# Designing a minibinder for a bacterial metabolic enzyme, one residue at a time

The target is 2-C-methyl-D-erythritol 2,4-cyclodiphosphate synthase, a bacterial enzyme that helps make the building blocks of isoprenoids. The binder is an 82-residue helical minibinder.

Target sequence: MSRHPPRIGHGYDLHRLQAGGRLMLAGIEVARDLSPVAHSDGDVVLHAVVDALCGALGLGDIGEHFANTDPRWKDAPSRVFVDEIWGKVTAAGYRLGNADVTILAEKPKLKAFKPAMRQALAEMLGATVEQINVKAGTNEGCDAIGRGEAIAAHAVVLLFERES

Starting binder sequence: MSYERARPKNEREEKRAIRAVIRMLRRRGLEEIAREVEYALKHGVEAIKDDKFLYVQLRAYLRGSITFEELEKALRKLAELR

Predicted starting complex, target first:
């Protein structure tokens, strides 16, 4: 019986912000009357996580799986995307080693939401909270993010082959 | 009920959750989709995997990733686009 080496993946997502609606990050509502311009619910954290998982298994990217041109995915909760791709991860025989997330946003302040984000990501990825890290910061007033016009996230995941 | 996430722990609970989806679809007049979900009830959820949108949404619900209300909205949209 052979074992495959650990696999890493990275994801990045960015959306412009608009007034109205709600802002979802890692499946947690962190603001009202502020929302991303997006086809789905615009959760940049979950989109980055999906892309990272795709990268770790060589599955392409989120757009290849959930095309922006398919109206069926319009307004879909991003947990649906995570669930589908995570299902492929587990079917391929992998489990989460750890995940590290960076959120770039001028507003809202995210410190109070980090524990809930960590718990939600752990549940989605079959993991404990100790395997999930969430960092947040501003862009120091620089560029569209620093002007409060956009929000972005990076995710890195490490996958291990499950023991049989 | 519409706020709840299904997290069935066994086959009996899974089938109960699927039957609730079928009842909701029939209350909404979505008979064609209801028959597809009945097919999944009889033959297993994997039997409908080629209908990717329906499959992904139903599996997400059964795994607790979306609520019953979120599933209802998705399936109504599916019906509108067919």
């Amino acid at each position: 019986m052979s074992r495959h080496p650990p696999r890493i993946g990275h994801g990045y997502d960015l959306h412009r912000l608009q007034a109205g609606g709600r802002l979802m990050l890692a499946g947690i509502e962190v603001a009202r009357d502020l929302s991303p311009v997006a086809h789905s619910d615009g959760d940049v954290v979950l989109h980055a996580v999906v892309d990272a998982l795709c990268g770790a298994l060589g599955l392409g990217d989120i757009g290849e799986h959930f095309a922006n041109t398919d109206p069926r995915w319009k307004d879909a909760p991003s947990r649906v995307f995570v669930d589908e791709i995570w299902g492929k991860v587990t079917a391929a025989g992998y489990r989460l080693g750890n995940a590290d997330v960076t959120i770039l946003a001028e507003k809202p302040k995210l410190k109070a939401f980090k524990p809930a984000m960590r718990q939600a990501l752990a549940e989605m990825l079959g993991a404990t909270v100790e395997q999930i890290n969430v960092k947040a910061g501003t862009n120091e007033g620089c560029d569209a993010i620093g002007r409060g016009e956009a929000i972005a996230a990076h995710a890195v995941v490490l996958l291990f082959e499950r023991e049989s | 009920m519409s706020y709840e996430r299904a997290r069935p722990k066994n086959e009996r609970e899974e089938k109960r959750a699927i039957r609730a989806v079928i009842r909701m679809l029939r209350r909404r007049g979505l008979e064609e989709i209801a028959r597809e979900v009945e097919y999944a009830l009889k033959h297993g959820v994997e039997a409908i995997k080629d209908d990717k949108f329906l499959y992904v949404q139903l599996r997400a619900y059964l795994r607790g990733s979306i609520t019953f209300e979120e599933l209802e909205k998705a399936l109504r949209k599916l019906a509108e686009l067919r």

Every structure and every outcome below is computed, not measured: binding is judged from predicted models of the complex and how good their interfaces look.

The site on the target runs from H65 to G87. It begins with a helical end and a loop at D70, passes through a short helical stretch, P71, R72 and W73, then a loop from K74 to P77, and ends on a helix carrying R79, V80, D83, E84 and G87. So it offers one large aromatic ring, a few greasy patches, a basic stretch and an acidic pair.

The starting binder meets it mostly with its third helix. There F53 packs on the target's R72 and W73, V56 on W73 and E84, Q57 on V80, and A60 on D83, while R63 forms a salt bridge with D83. On the loop that follows, S65 hydrogen-bonds to D83 and I66 rests on P77 and V80. The fourth helix adds E70, K77 and L81 around P77, K74, P71 and R72.

Each step below tries one replacement on the best design so far, called the reference.

1. Step 1 is Q57Y, in the middle of the binder's third helix. This binder is predicted to bind more strongly than the reference, so Y57 is carried forward. Q57 packs only on the target's V80. Y57 keeps that contact, adds W73 and A76, and its side chain hydrogen-bonds to the backbone of R72. A likely reason is that an aromatic ring with a polar tip suits this mixed surface better than a purely polar chain. Nearby, K52 loses its hydrogen bond to the backbone of H65.

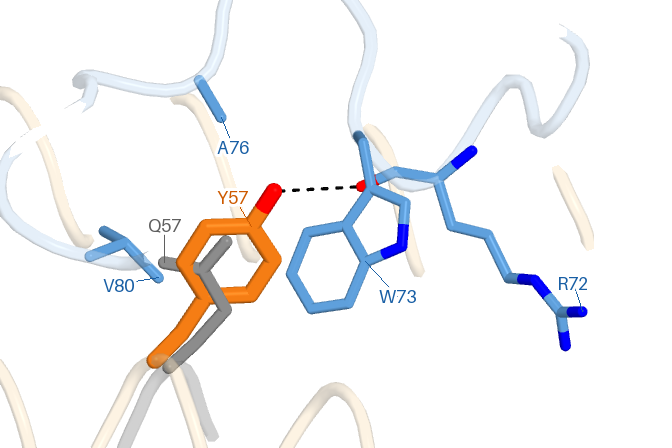
Q57Y beside the target's R72, W73, A76 and V80, with the old side chain in gray, the new one in orange and target residues in blue. Here and below, any dashes link polar atoms that lie close in one sampled model; the text counts only contacts that most of the models share.

2. Step 2 is V56L, one position before Y57 on the same helix. The binder is likely looser than the reference, by prediction, and V56 stays. Both side chains are greasy, and both pack on the target's W73. The contacts therefore don't explain the drop. At most, they suggest that this spot is sensitive to the shape of a side chain and not only to its greasiness.

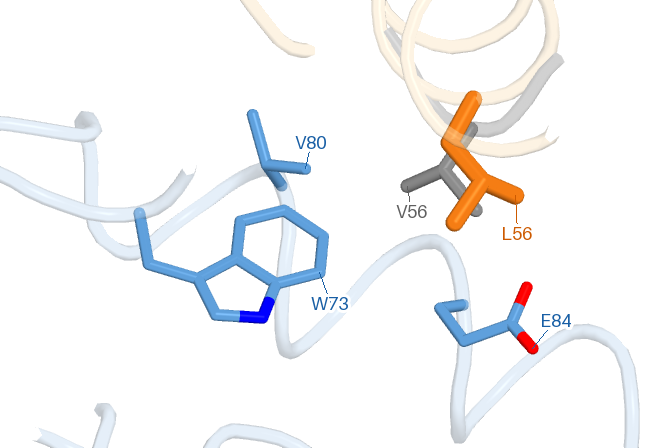
V56L, with the target's W73, V80 and E84.

3. Step 3 is R59W, further along the third helix. The replacement is predicted to hurt binding badly, and R59 stays. In the reference, R59 forms salt bridges with the target's D83 and E84. With W59, the model no longer settles on a dependable arrangement of the two proteins, so its contacts can't be read. The plausible cause is the lost positive charge, since tryptophan can't pair with two acids.

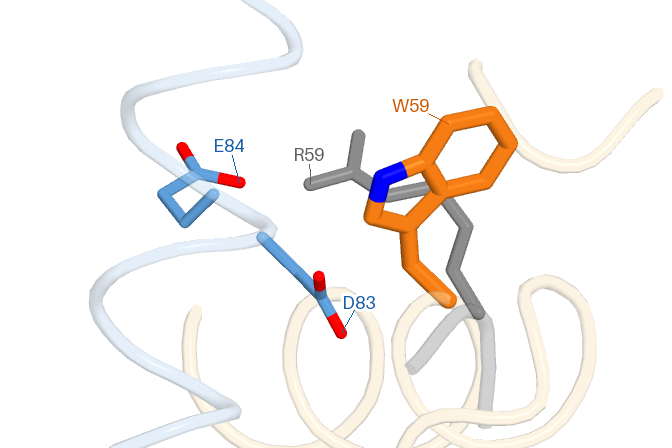
R59W, with the target's D83 and E84.

4. Step 4 is F53Y, near the start of the third helix's contact surface. This binder is predicted to bind more strongly than the reference, and Y53 joins Y57 in the design carried forward. F53 packs on the target's D70, R72 and W73. Y53 keeps all three contacts and gains a hydrogen bond to D70. The added hydroxyl probably gives the ring a polar partner without costing it any packing.

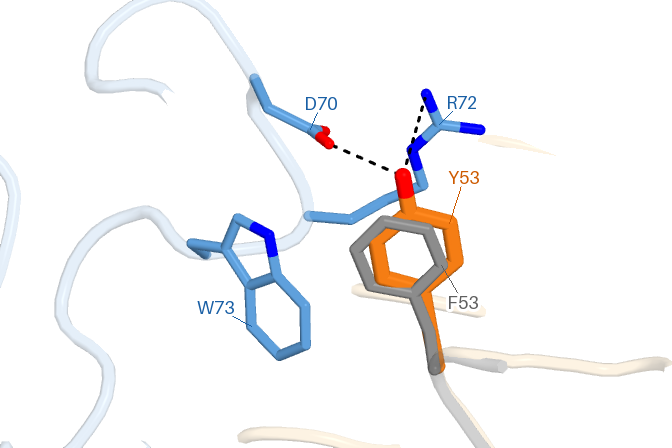
F53Y, with the target's D70, R72 and W73.

5. Step 5 is V56Y, which returns to the position between the two tyrosines. The binder is likely much looser than the reference, according to the models, and V56 stays. On paper the contacts look richer: V56 packs on the target's W73 and E84, while Y56 touches both, adds F66 and hydrogen-bonds to E84. They don't account for the result. It is a useful reminder that a longer contact list need not mean a better predicted interface.

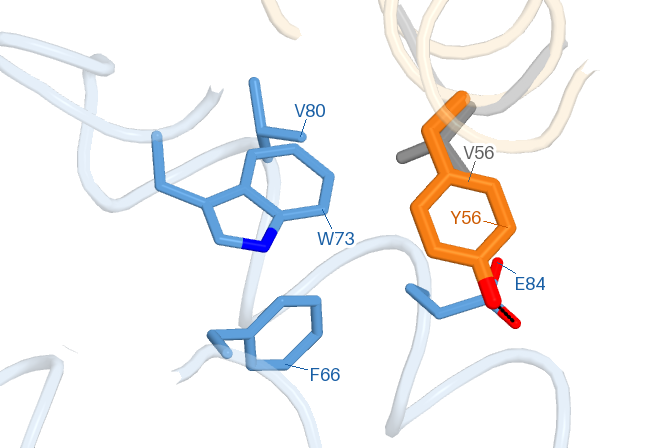
V56Y, with the target's F66, W73, V80 and E84.

6. Step 6 is R12E, on the binder's first helix. The replacement is predicted neither to help nor to hurt binding, so the reference keeps R12. Neither side chain holds a steady contact with the target. Even a full reversal of charge seems to matter little here, presumably because the position lies away from the interface.

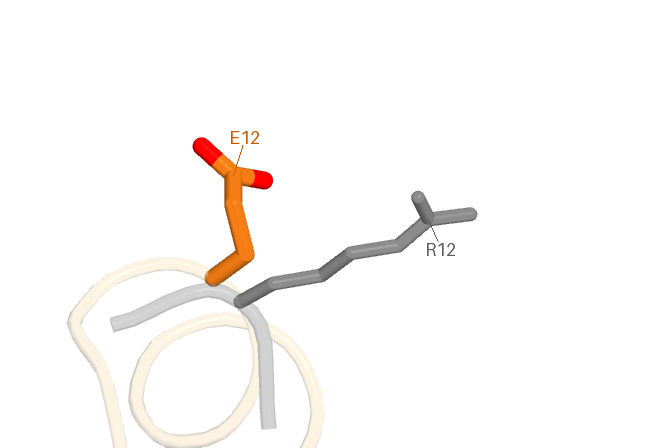
R12E on the first helix, where no target residue is close enough to be drawn.

7. Step 7 is Y57E, at the position changed in step 1. This binder is predicted to bind far more weakly than the reference, and Y57 stays. Y57 packs on the target's W73, A76 and V80 and hydrogen-bonds to the backbone of R72. With E57, the model gives no trustworthy placement of the binder. Glutamate has no ring and brings a negative charge, which probably suits this largely greasy pocket poorly.

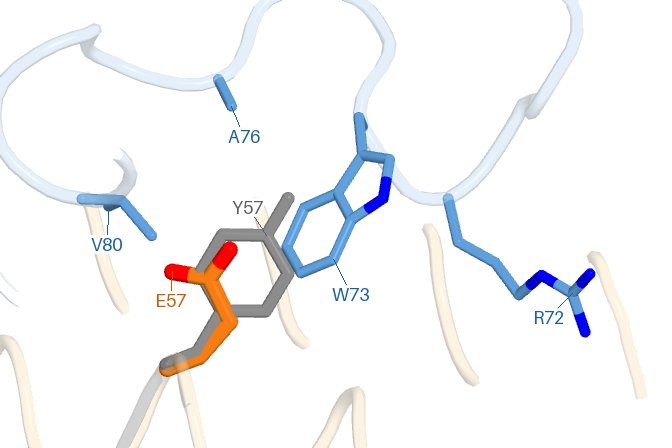
Y57E laid onto the earlier design's pose, with the target's R72, W73, A76 and V80.

8. Step 8 is Y53R, at the position changed in step 4. The binder is likely much looser than the reference, as modelled, and Y53 stays. Y53 packs on the target's D70, R72 and W73 and hydrogen-bonds to D70. Arginine could in principle pair with D70, but the predicted complex loses its definition and shows no such bond reliably. One likely problem is that R53 would bring a second positive charge towards R72 while giving up the aromatic ring.

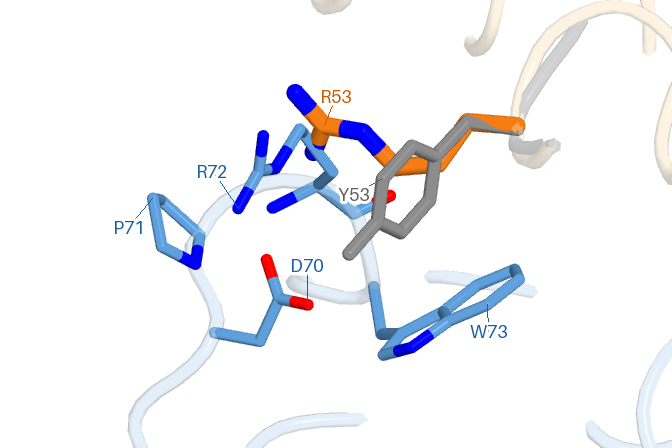
Y53R laid onto the earlier design's pose, with the target's D70, P71, R72 and W73.

9. Step 9 is E70M, on the fourth helix. The replacement is predicted to hurt binding, and E70 stays. Both the glutamate and the methionine pack on the target's P77, so the listed contacts give no reason for the loss. A greasier side chain against a proline might sound like an easy gain, yet the prediction doesn't bear that out.

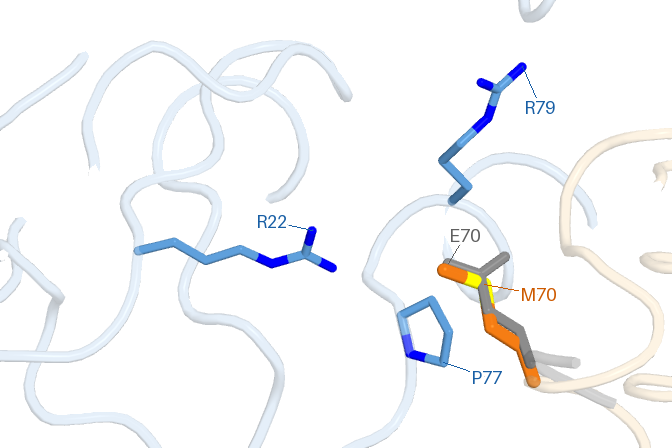
E70M, with the target's R22, P77 and R79.

10. Step 10 is K77E, further along the fourth helix. This binder is predicted to bind more weakly than the reference, and K77 stays. K77 packs on the target's K74. E77 instead sits close to D75, placing two negative charges near each other. That repulsion is a reasonable explanation for the weaker result.

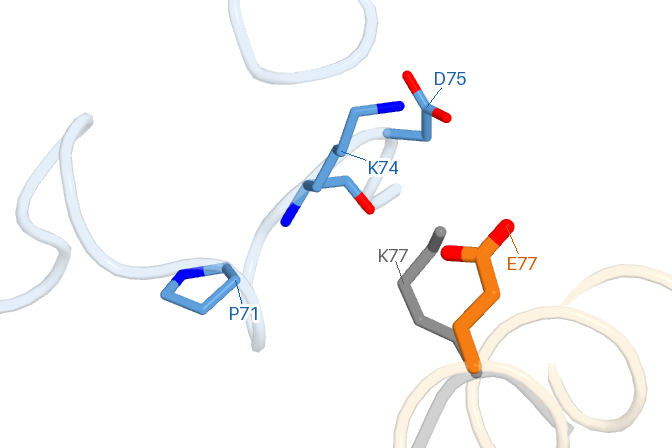
K77E, with the target's P71, K74 and D75.

11. Step 11 is V56I, a third replacement at position 56. The binder is likely tighter than the reference, by prediction, and I56 is carried forward with Y53 and Y57. V56 and I56 both pack on the target's W73 and E84, so the contact list doesn't change. Isoleucine is slightly larger but keeps valine's branching next to the backbone, which leucine lacks. That may be why it fits, though the contacts alone can't show it.

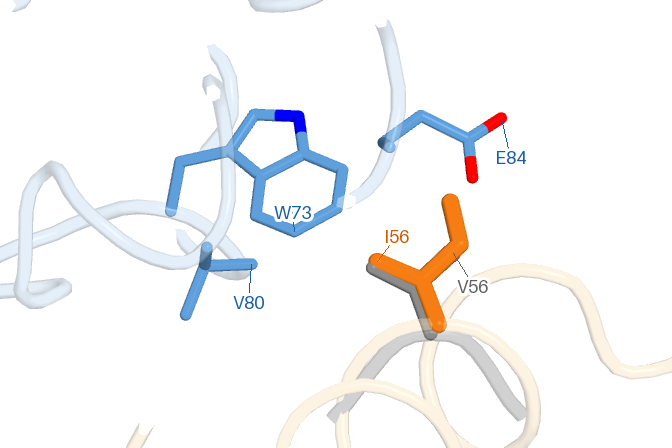
V56I, with the target's W73, V80 and E84.

12. Step 12 is R59T, back at the arginine of the third helix. The replacement is predicted to hurt binding badly, and R59 stays. R59 makes a salt bridge with the target's E84. T59 is short and uncharged, and manages only a marginal contact with D83. Nearby, A60 loses its packing on D83. The missing charge pairing is the likeliest cause.

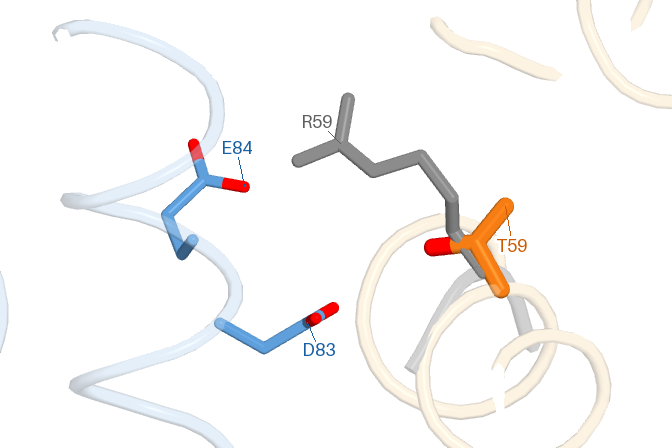
R59T, with the target's D83 and E84.

13. Step 13 is R59E, which reverses the charge at the same position. This binder is predicted to bind far more weakly than the reference, and R59 stays. The salt bridge with the target's E84 disappears, E59 has only a faint contact with D83, and A60 again loses its packing there. An acid facing two acids most likely repels them.

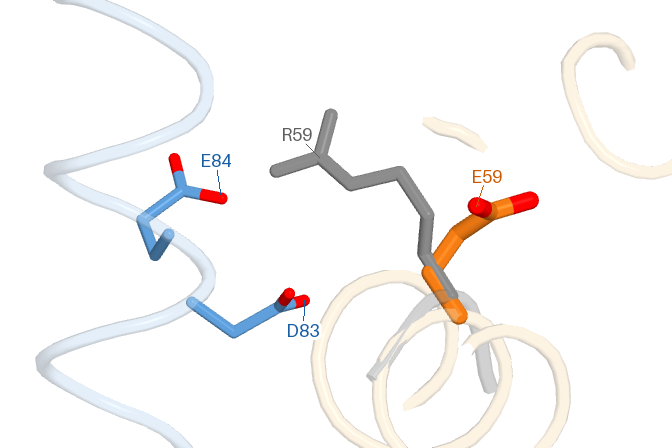
R59E, with the target's D83 and E84.

14. Step 14 is Y57T, a smaller polar residue in place of the tyrosine. The binder is likely much looser than the reference, on the models' evidence, and Y57 stays. T57 holds no steady contact with the target, so the packing on W73, A76 and V80 is gone. K52, Y53 and K77 each pick up a hydrogen bond to the target's backbone, but Y53 loses D70. These gains don't appear to make up for the missing ring.

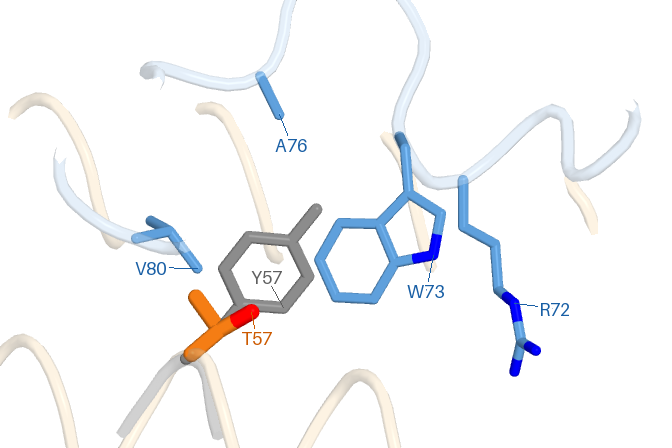
Y57T, with the target's R72, W73, A76 and V80.

15. Step 15 is R59D, a shorter acid at position 59. The replacement is predicted to hurt binding badly, and R59 stays. D59 has no steady contact, and the salt bridge with the target's E84 is lost. The disturbance spreads: R63 packs on D83 but no longer forms its salt bridge, and A60 and R5 lose their contacts. Again, a negative charge probably sits badly beside D83 and E84.

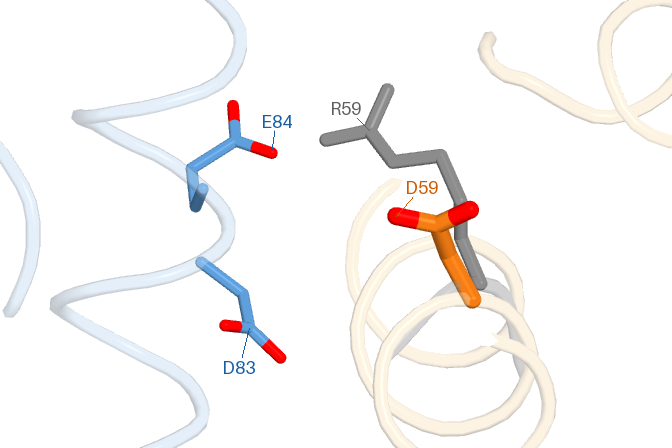
R59D, with the target's D83 and E84.

16. Step 16 is R5D, on the loop near the binder's start. This binder is predicted to bind about as strongly as the reference, which keeps R5. R5 packs on the target's R79, an awkward pairing of like charges. D5 removes that clash but forms no steady contact of its own, which may be why nothing is gained.

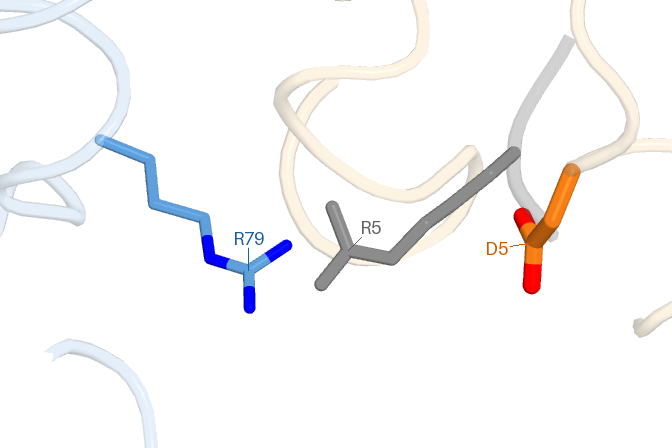
R5D, with the target's R79.

17. Step 17 is A60M, on the third helix between R59 and R63. The binder is likely much looser than the reference, as computed, and A60 stays. The small alanine packs against the target's D83. With M60, the predicted complex has no reliable arrangement. The probable reason is size: a long side chain may not fit where the helix comes this close.

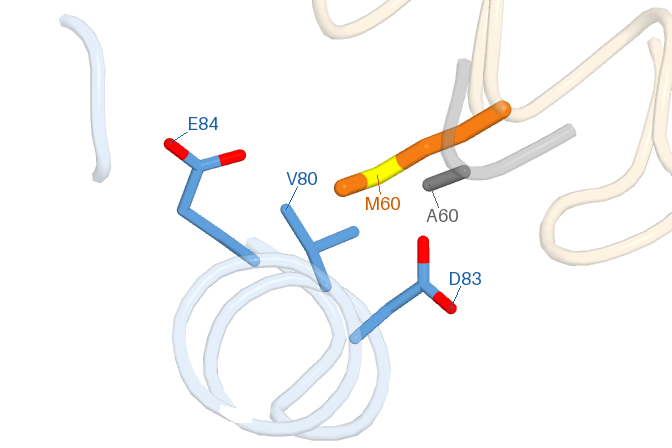
A60M, with the target's V80, D83 and E84.

The best design overall therefore carries three replacements, F53Y, V56I and Q57Y, and is predicted to be far better than the starting binder.

Final binder sequence: MSYERARPKNEREEKRAIRAVIRMLRRRGLEEIAREVEYALKHGVEAIKDDKYLYIYLRAYLRGSITFEELEKALRKLAELR

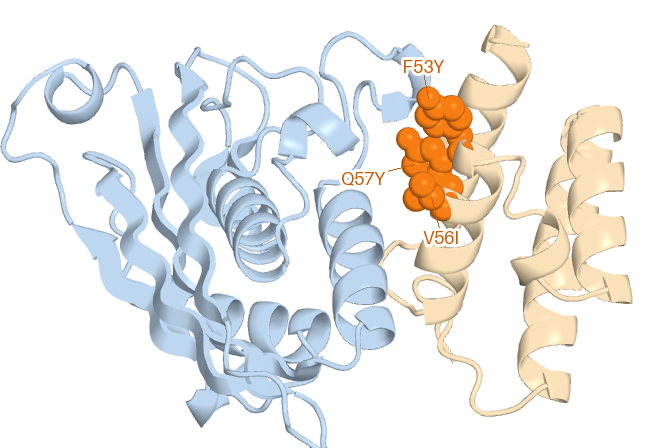
The whole final complex, with the target in pale blue, the binder in pale orange and the changed side chains as orange spheres.

What does this target want from a binder? The predictions favor a third helix that carries most of the interface. At positions 53 and 57 they favor tyrosine, whose ring packs around W73 and whose polar end finds a hydrogen bond, to D70 from one and to the backbone of R72 from the other. Arginine at 53, and glutamate or threonine at 57, fare far worse. Position 56, against W73 and E84, favors isoleucine over valine, with leucine and tyrosine both behind valine; the contacts don't fully explain that order.

Facing the acidic pair D83 and E84, the predictions favor arginine at 59. Tryptophan, threonine, glutamate and aspartate all cost a great deal there, so a positive charge looks essential. Beside it, position 60 favors a small residue, judging from the one larger side chain tried. R63 and S65 also engage D83, but neither was varied, so their importance is untested.

On the fourth helix, the predictions favor keeping lysine at 77, near D75, and glutamate at 70, though the reason for the latter is unclear. Positions 5 and 12 tolerate a reversed charge and seem to offer little leverage. Above all, the predictions advise against acids near D83, E84 or D75, and against trading away the aromatic rings around W73.